User: My target is a peptidase C51 domain-containing protein from Symbiodinium natans, possibly just one domain of it: MTTAAQPAEPVEAAIEYALKLSGVPYGWWRGGDIPKKAPMWAEDGPAPAPEMVESCNCAGLTNLMLRSVGQPLPSHKDNGCGGTGAYGAVYASVWQSFDLETIYPRGTLLLRKYRSVEDQGHVAVVLEPAGRDAKVLQSHCAGFPSTSPGVNATYTVAESHCGGYYEFAVLPTDWLQPARSGQPASA

The starting design is a 68-residue minibinder: SKEELRRIAREKLREYRAIAVERGDARLIGDLNQFADALNHGRLDSEEDLAEHRQEFTEHFLERISEQ

In silico complex, binder last:
Amino acid sequence: MTTAAQPAEPVEAAIEYALKLSGVPYGWWRGGDIPKKAPMWAEDGPAPAPEMVESCNCAGLTNLMLRSVGQPLPSHKDNGCGGTGAYGAVYASVWQSFDLETIYPRGTLLLRKYRSVEDQGHVAVVLEPAGRDAKVLQSHCAGFPSTSPGVNATYTVAESHCGGYYEFAVLPTDWLQPARSGQPASA
Amino acid sequence: SKEELRRIAREKLREYRAIAVERGDARLIGDLNQFADALNHGRLDSEEDLAEHRQEFTEHFLERISEQ
């Protein structure tokens, strides 16, 4: 029998961290500052205290979630580091095709893949197992959909999908808590 | 216009991204994608913002690619 592991603790900790970012405006991930000498949108290491985050974009939010629980940012030689292309490339072995009628668990990553400079895709996080009516946590700009830019949970899966937007889903244990331990070692 | 400047900047980013992909430089690809995101979502709306990003972006990119 497995002990009461912490399989949900990293997922809940990441979501708790990200919810503290609610209301942070949309911007490139490094606190909203225009990048200076080095664009530093995908920093490794521990997540900053939430009050230090001045802005973030869609993948910036999920990067901070990964950092908050000690998971590495996705990185791929052809698709980059920390962006939607990297998310697509790195998690391709574990994703599912998105289906609007599927009930995804809390913490599921919804992904629109990188396509081009003009359409870089998007990521959002399912907050509840309520299928198409579940709220998603995301950071999005004004534009489409156009109200409440920045970090928010205003929209449902169906509303943010808008009939065709998301392509893939990654279960919370596959991105926020990939299997990393074997059986516990006996002391 | 701002839209025209963004269009020109995106074309440059596309060119630079192709070079970064050819080199397999995941960090540089990510940095270029982040600049593209800023352009697509209106954060580079003034000549001042564009000048700051253009200088840093060009210096960063050229240094990275010219080291080989």

How does it sit on the target?

Advisor: The structures and binding changes described here are computational predictions, unconfirmed by measurement. The binder lays its second helix across the target's loops, where binder Gln34, Asp37 and Ala38 meet a patch formed by target Tyr26, Trp28, Trp41 and Asn57. Arginines on the first helix reach target Tyr114, Val117 and Glu118, while the third helix touches target Trp28, Ile34 and Lys36.

User: In the binder, is glutamate in place of Arg17, with alanine in place of Asn40, a neutral change for binding?

Advisor: No, it is predicted to be detrimental. Arg17 hydrogen-bonds to target Tyr114, and Asn40 to the backbone of target Val117. The mutant cannot be placed reliably. Losing those bonds may be why, but the two effects cannot be separated.

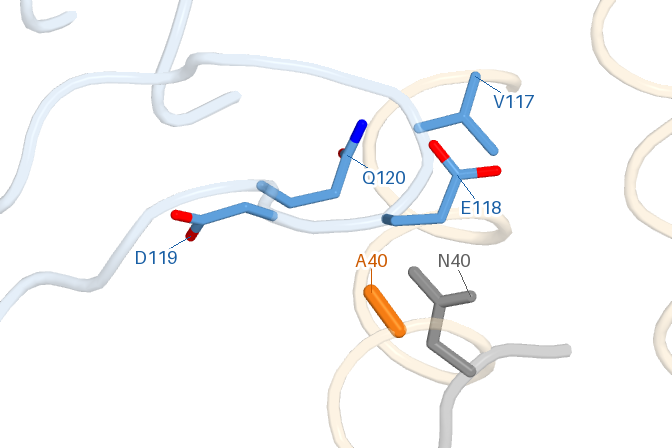
Alanine in place of Asn40 near target Val117 and Glu118, with the old side chain gray, the new one orange and target residues blue. Dashes in these pictures mark polar contacts in a single prediction; a bond that most other predictions lack is treated as absent in the text.

User: What is the expected affinity change with isoleucine in place of Gly30?

Advisor: A decrease is expected. Gly30, on the second helix, just grazes target Gly80 and Cys81. The mutant has no dependable pose, but a branched side chain probably crowds this close approach.

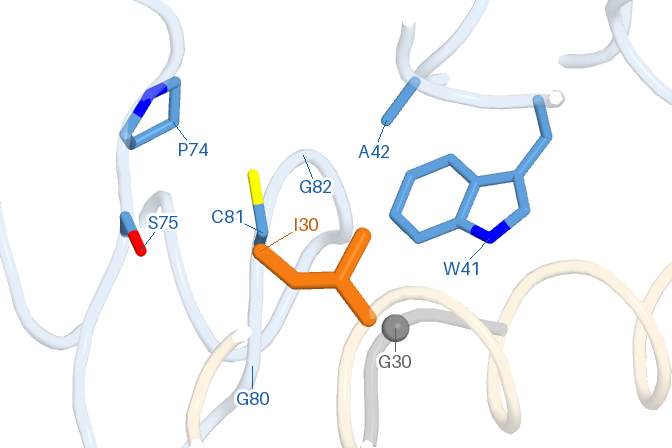
Isoleucine in place of Gly30, laid onto the earlier pose, near target Trp41, Gly80 and Cys81.

User: How does aspartate in place of Asn33 affect recognition of the target?

Advisor: Predicted recognition improves greatly, making this the best design so far. Asn33, midway along the second helix, bonds through its backbone to target Gln120. Aspartate keeps that bond, adds a hydrogen bond to target Tyr114 and rests against both residues. Its carboxylate likely suits the tyrosine's hydroxyl. The gain comes despite binder Arg10 leaving target Val117 and binder Arg27 losing its salt bridge to target Asp44.

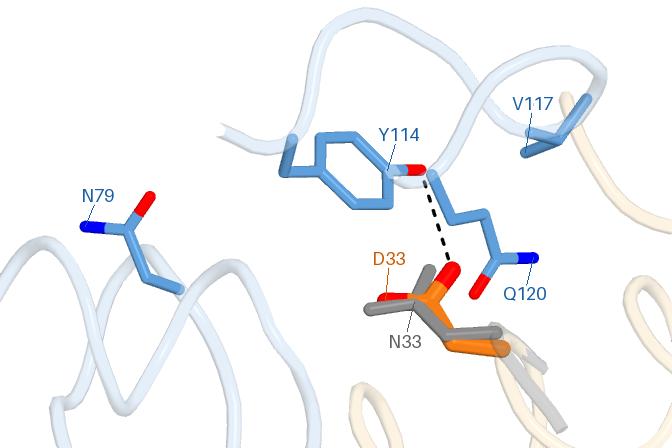
Aspartate in place of Asn33, with target Tyr114 and Gln120.

User: With Asp33 carried forward, does glutamine in place of Arg17 make a weaker or stronger partner?

Advisor: Much weaker, by prediction. Arg17 reaches from the first helix to lie against target Tyr114 and hydrogen-bond to it. The shorter, uncharged glutamine only brushes target Tyr114 and Val117, so arginine's reach, and perhaps its charge, seems important.

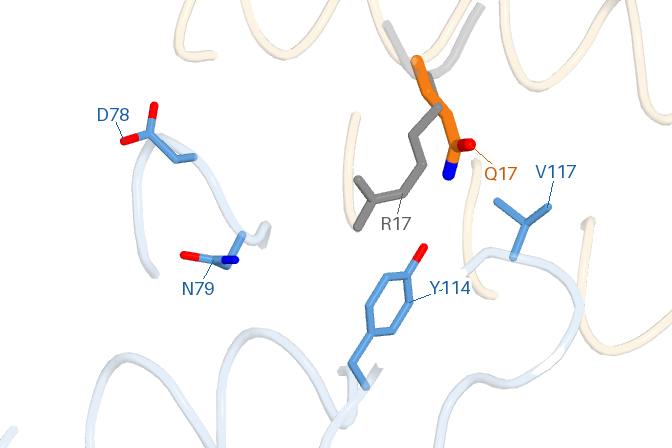
Glutamine in place of Arg17, with target Tyr114 and Val117.

User: Is the mutant with glutamate in place of Asp37 a stronger binder than the best design so far?

Advisor: No, it is modelled as weaker. Asp37 hydrogen-bonds to target Tyr26 and Asn57, whereas glutamate turns to target Gln120. The charge is unchanged, so the extra length probably spoils the fit to the original partners.

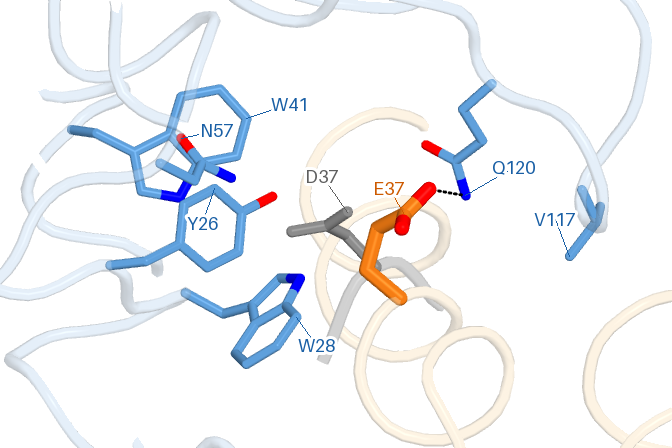
Glutamate in place of Asp37, with target Tyr26, Asn57 and Gln120.

User: Is phenylalanine in place of Gly30 neutral as far as binding goes?

Advisor: No, it is computed to be detrimental. Where glycine makes only glancing contact, the ring presses against target Trp41, Ala42 and Cys81 through Gly83. The binder shifts, and its Asp37 no longer rests on target Tyr26. As with isoleucine, there seems to be too little room for bulk.

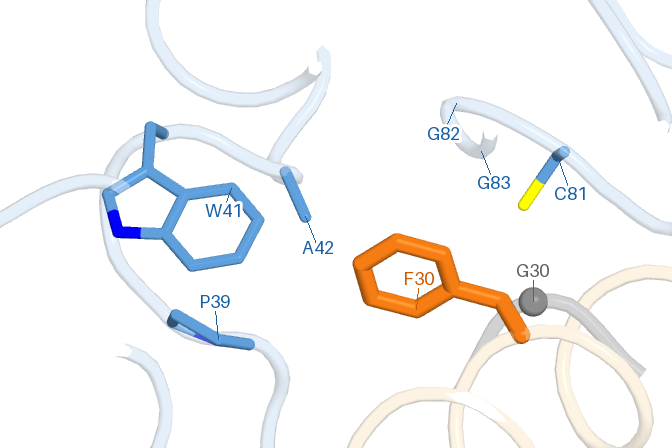
Phenylalanine in place of Gly30, with target Trp41, Ala42 and Cys81.

User: What affinity change is expected with glutamate in place of Ala36 and tyrosine in place of Phe61?

Advisor: A large predicted decrease. Ala36, on the second helix, lightly touches target Val117 and Gln120, while Phe61, on the third, has no lasting target contact. No trustworthy pose emerges. A charge may fit poorly beside the valine, or tyrosine may disturb the binder's own packing, but neither replacement is isolated.

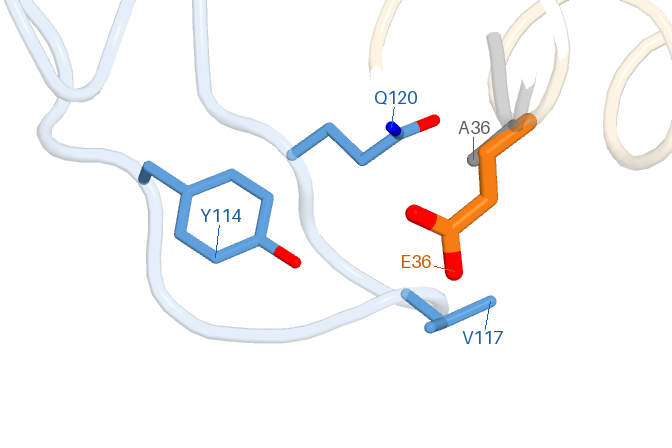
Glutamate in place of Ala36, with target Val117 and Gln120.

User: What happens to recognition with glutamine in place of Arg27 and valine in place of Ile29?

Advisor: Recognition is predicted to suffer. Both sit early in the second helix. Glutamine bonds to the backbone of target Ala42, which arginine only skims in the best design so far. Ile29 lies against target Asp78 and Gly80, and the smaller valine against Asn79 and Gly80. Poorer filling of that loop may outweigh the new bond, though either replacement could be responsible.

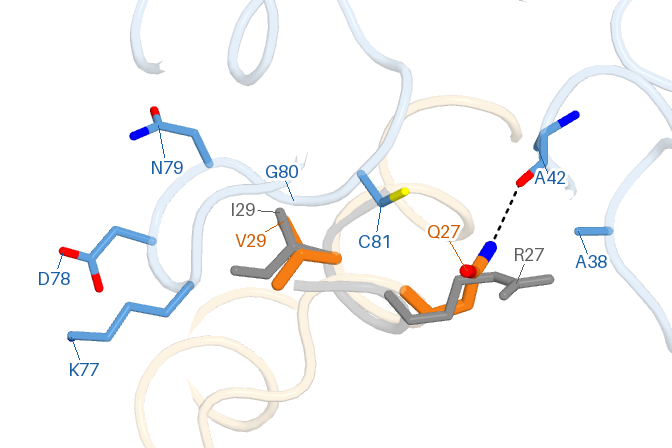
Glutamine in place of Arg27 and valine in place of Ile29, with target Ala42, Asp78, Asn79 and Gly80.

User: Does threonine in place of Asp33 make a weaker or stronger partner?

Advisor: Far weaker, the prediction suggests. Asp33 engages target Tyr114 and Gln120, and the mutant finds no convincing placement. Threonine, uncharged and branched near the backbone, presumably cannot reproduce the carboxylate's bond to the tyrosine.

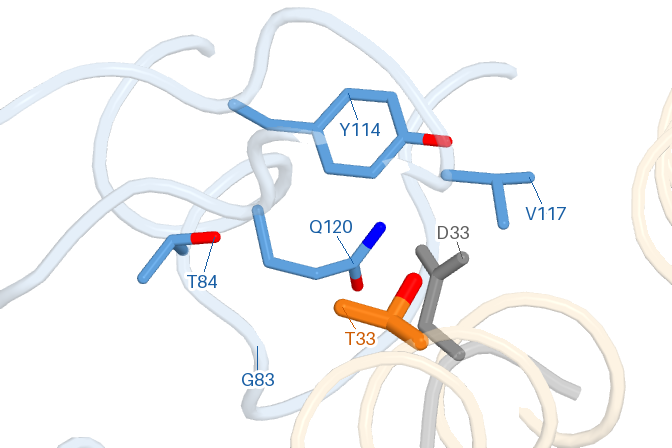
Threonine in place of Asp33, with target Tyr114 and Gln120.

User: Does leucine in place of Ala36, with phenylalanine in place of Ala38, give a stronger binder than the best design so far?

Advisor: No, predicted binding is about equivalent, so neither is kept. Leucine makes fuller contact with target Val117, and phenylalanine sits on target Trp28 as alanine already does. Binder Arg17 stops packing against target Tyr114, which may cancel any gain.

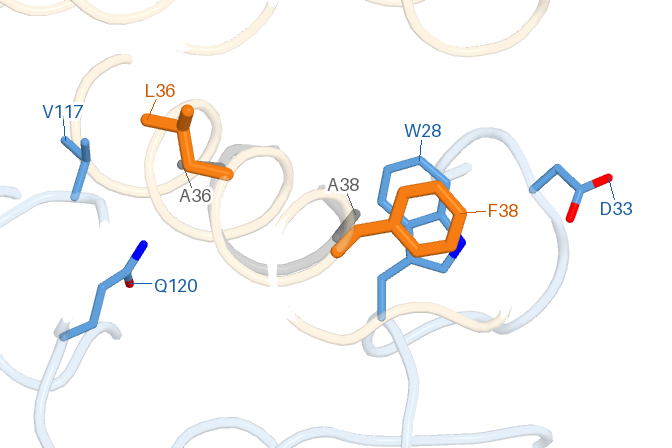
Leucine in place of Ala36 and phenylalanine in place of Ala38, with target Val117 and Trp28.

User: Is asparagine in place of His53 a neutral change?

Advisor: Yes, essentially neutral in the predictions, and histidine stays. On the third helix, asparagine settles against target Ile34, which histidine now only grazes. Binder Arg27 regains its salt bridge to target Asp44 and binder Gln34 meets target Pro39, yet these contacts bring no evident benefit.

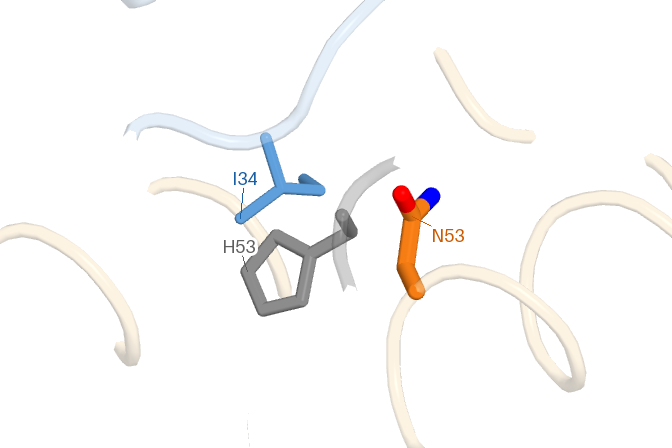
Asparagine in place of His53, with target Ile34.

User: What is the expected affinity change with phenylalanine in place of Asp33 and tyrosine in place of Phe61?

Advisor: A large decrease is expected. The ring at 33 contacts target Gly83, Thr84, Tyr114 and Gln120, and the backbone bond survives, but the hydrogen bond to Tyr114 disappears. Position 61 still makes no stable target contact. The lost carboxylate is a plausible cause, although Tyr61, never tried alone, could contribute.

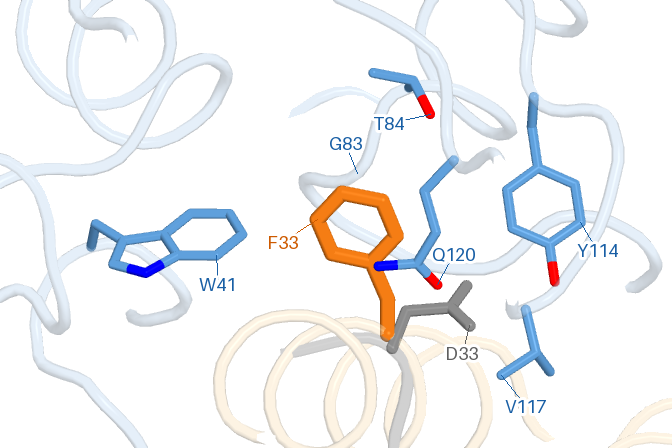
Phenylalanine in place of Asp33, with target Gly83, Thr84, Tyr114 and Gln120.

User: How does aspartate in place of Glu52 affect recognition?

Advisor: Modelled recognition looks essentially the same, so glutamate stays. Glu52, on the third helix, leans on target Ile34, while the shorter aspartate keeps no consistent contact. That interaction apparently contributes little.

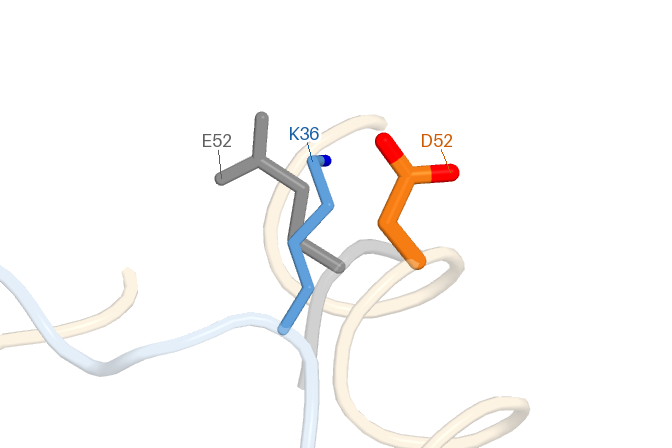
Aspartate in place of Glu52 near target Lys36, with the old binder laid onto the new pose.

User: Is the mutant with leucine in place of Arg43 a weaker or stronger partner?

Advisor: Stronger, by prediction, and it becomes the best design so far. In the Asp33 design, Arg43, in the loop after the second helix, has no steady hold on the target. Leucine lightly touches target Tyr26, Gly27 and Trp28. A nonpolar side chain may suit this aromatic patch, though such faint contacts explain the gain only partly.

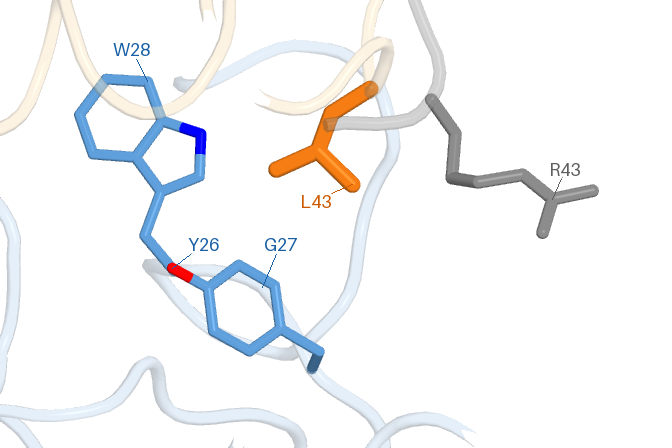
Leucine in place of Arg43, with target Tyr26, Gly27 and Trp28.

User: With Asp33 and Leu43 retained, does alanine in place of Asp31 give a stronger binder?

Advisor: No, it is computed to be weaker. Asp31, on the second helix, brushes the target's Ala38 and Pro39, and alanine brushes target Trp41 instead. These marginal contacts do not explain the loss.

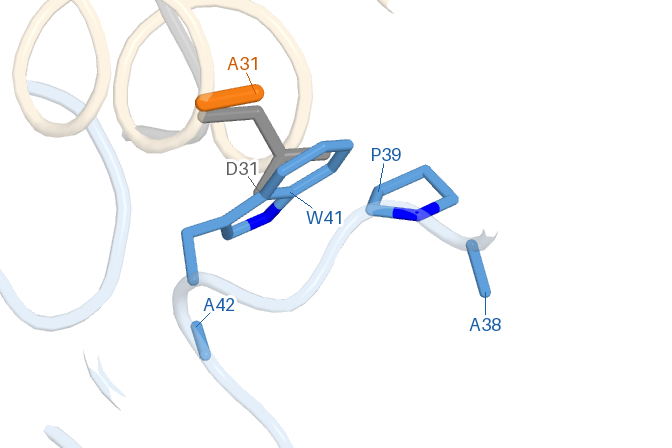
Alanine in place of Asp31, with target Ala38, Pro39 and Trp41.

User: Is glutamate in place of Asp33 neutral for binding?

Advisor: No, it is predicted to be detrimental. Glutamate keeps the backbone bond to target Gln120 and still touches target Tyr114, but no longer hydrogen-bonds to the tyrosine. Binder Gln34 also trades target Trp28 for Trp29. Charge alone seems insufficient without aspartate's shorter reach.

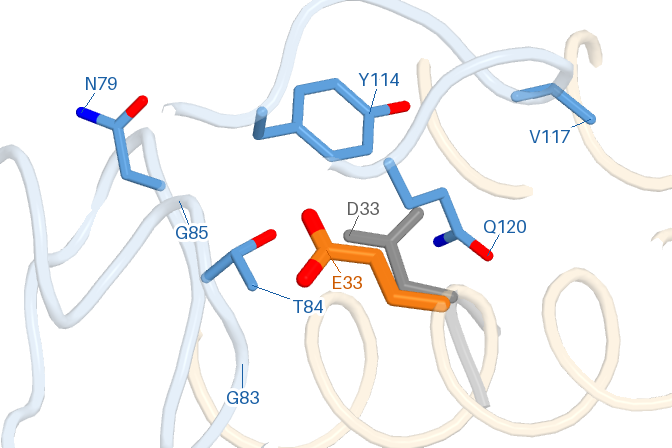
Glutamate in place of Asp33, with target Tyr114 and Gln120.

User: What affinity change is expected with phenylalanine in place of Asn40?

Advisor: A predicted decrease. Asn40, ending the second helix, hydrogen-bonds to the backbone of target Val117. Phenylalanine lies against target Val117 and Glu118 but cannot make that bond, and binder Gln34 comes away from target Trp28 and Trp41. These losses seem to outweigh gains such as a salt bridge between binder Arg10 and target Glu118.

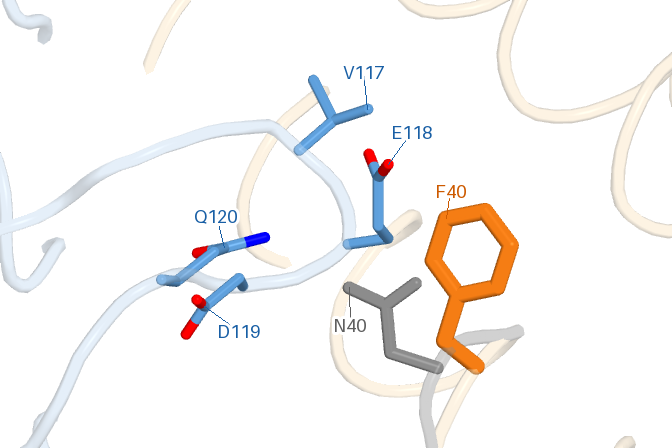
Phenylalanine in place of Asn40, with target Val117 and Glu118.

User: How do leucine in place of Arg10 and phenylalanine in place of His60 affect recognition?

Advisor: Predicted recognition improves, and both are kept. On the first helix, leucine rests against target Glu118 just as arginine does. On the third, His60 grazes the target's Ala38, whereas phenylalanine has no persistent target contact. The contacts do not explain the gain. Better packing within the binder is possible, but neither replacement can be credited alone.

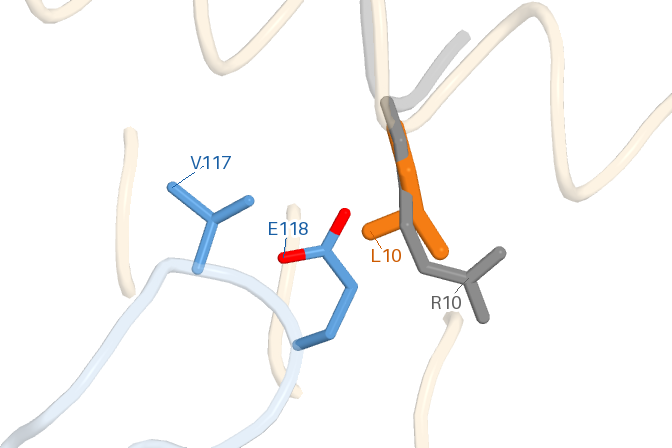
Leucine in place of Arg10, with target Val117 and Glu118.

User: Which design is best overall?

Advisor: The one combining Leu10, Asp33, Leu43 and Phe60. It is predicted to bind far better than the starting design, with a confidently modelled interface.

Its sequence is: SKEELRRIALEKLREYRAIAVERGDARLIGDLDQFADALNHGLLDSEEDLAEHRQEFTEFFLERISEQ

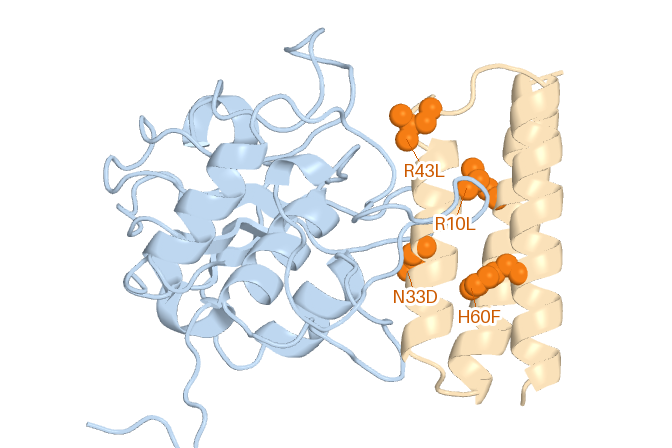
The whole final complex, with the target pale blue, the binder pale orange and side chains that differ from the start as orange spheres.

User: What does this target want from a binder?

Advisor: The predictions favor precisely sized polar side chains along the binder's second helix: aspartate at 33 for target Tyr114 and Gln120, aspartate at 37 for target Tyr26 and Asn57, and asparagine at 40 for the backbone of target Val117. From the first helix, they favor a long arginine at 17, also bonding to target Tyr114.

Around these, they favor glycine at binder position 30, where space looks tight, aspartate at 31, and nonpolar leucine at 43 beside target Tyr26 and Gly27. The final model also retains binder Arg14's salt bridge to target Glu118, binder Ala26's backbone bond to target Cys81, and binder Ile29 against target Asp78 and Gly80. Binder Leu10 and Phe60 are supported only as a pair, while positions 52 and 53 tolerate the replacements tried.

The predictions disfavor bulk at 30, lengthening the aspartates at 33 or 37, shortening Arg17, and exchanging a well-placed hydrogen bond for an aromatic ring, even one that touches more of the target.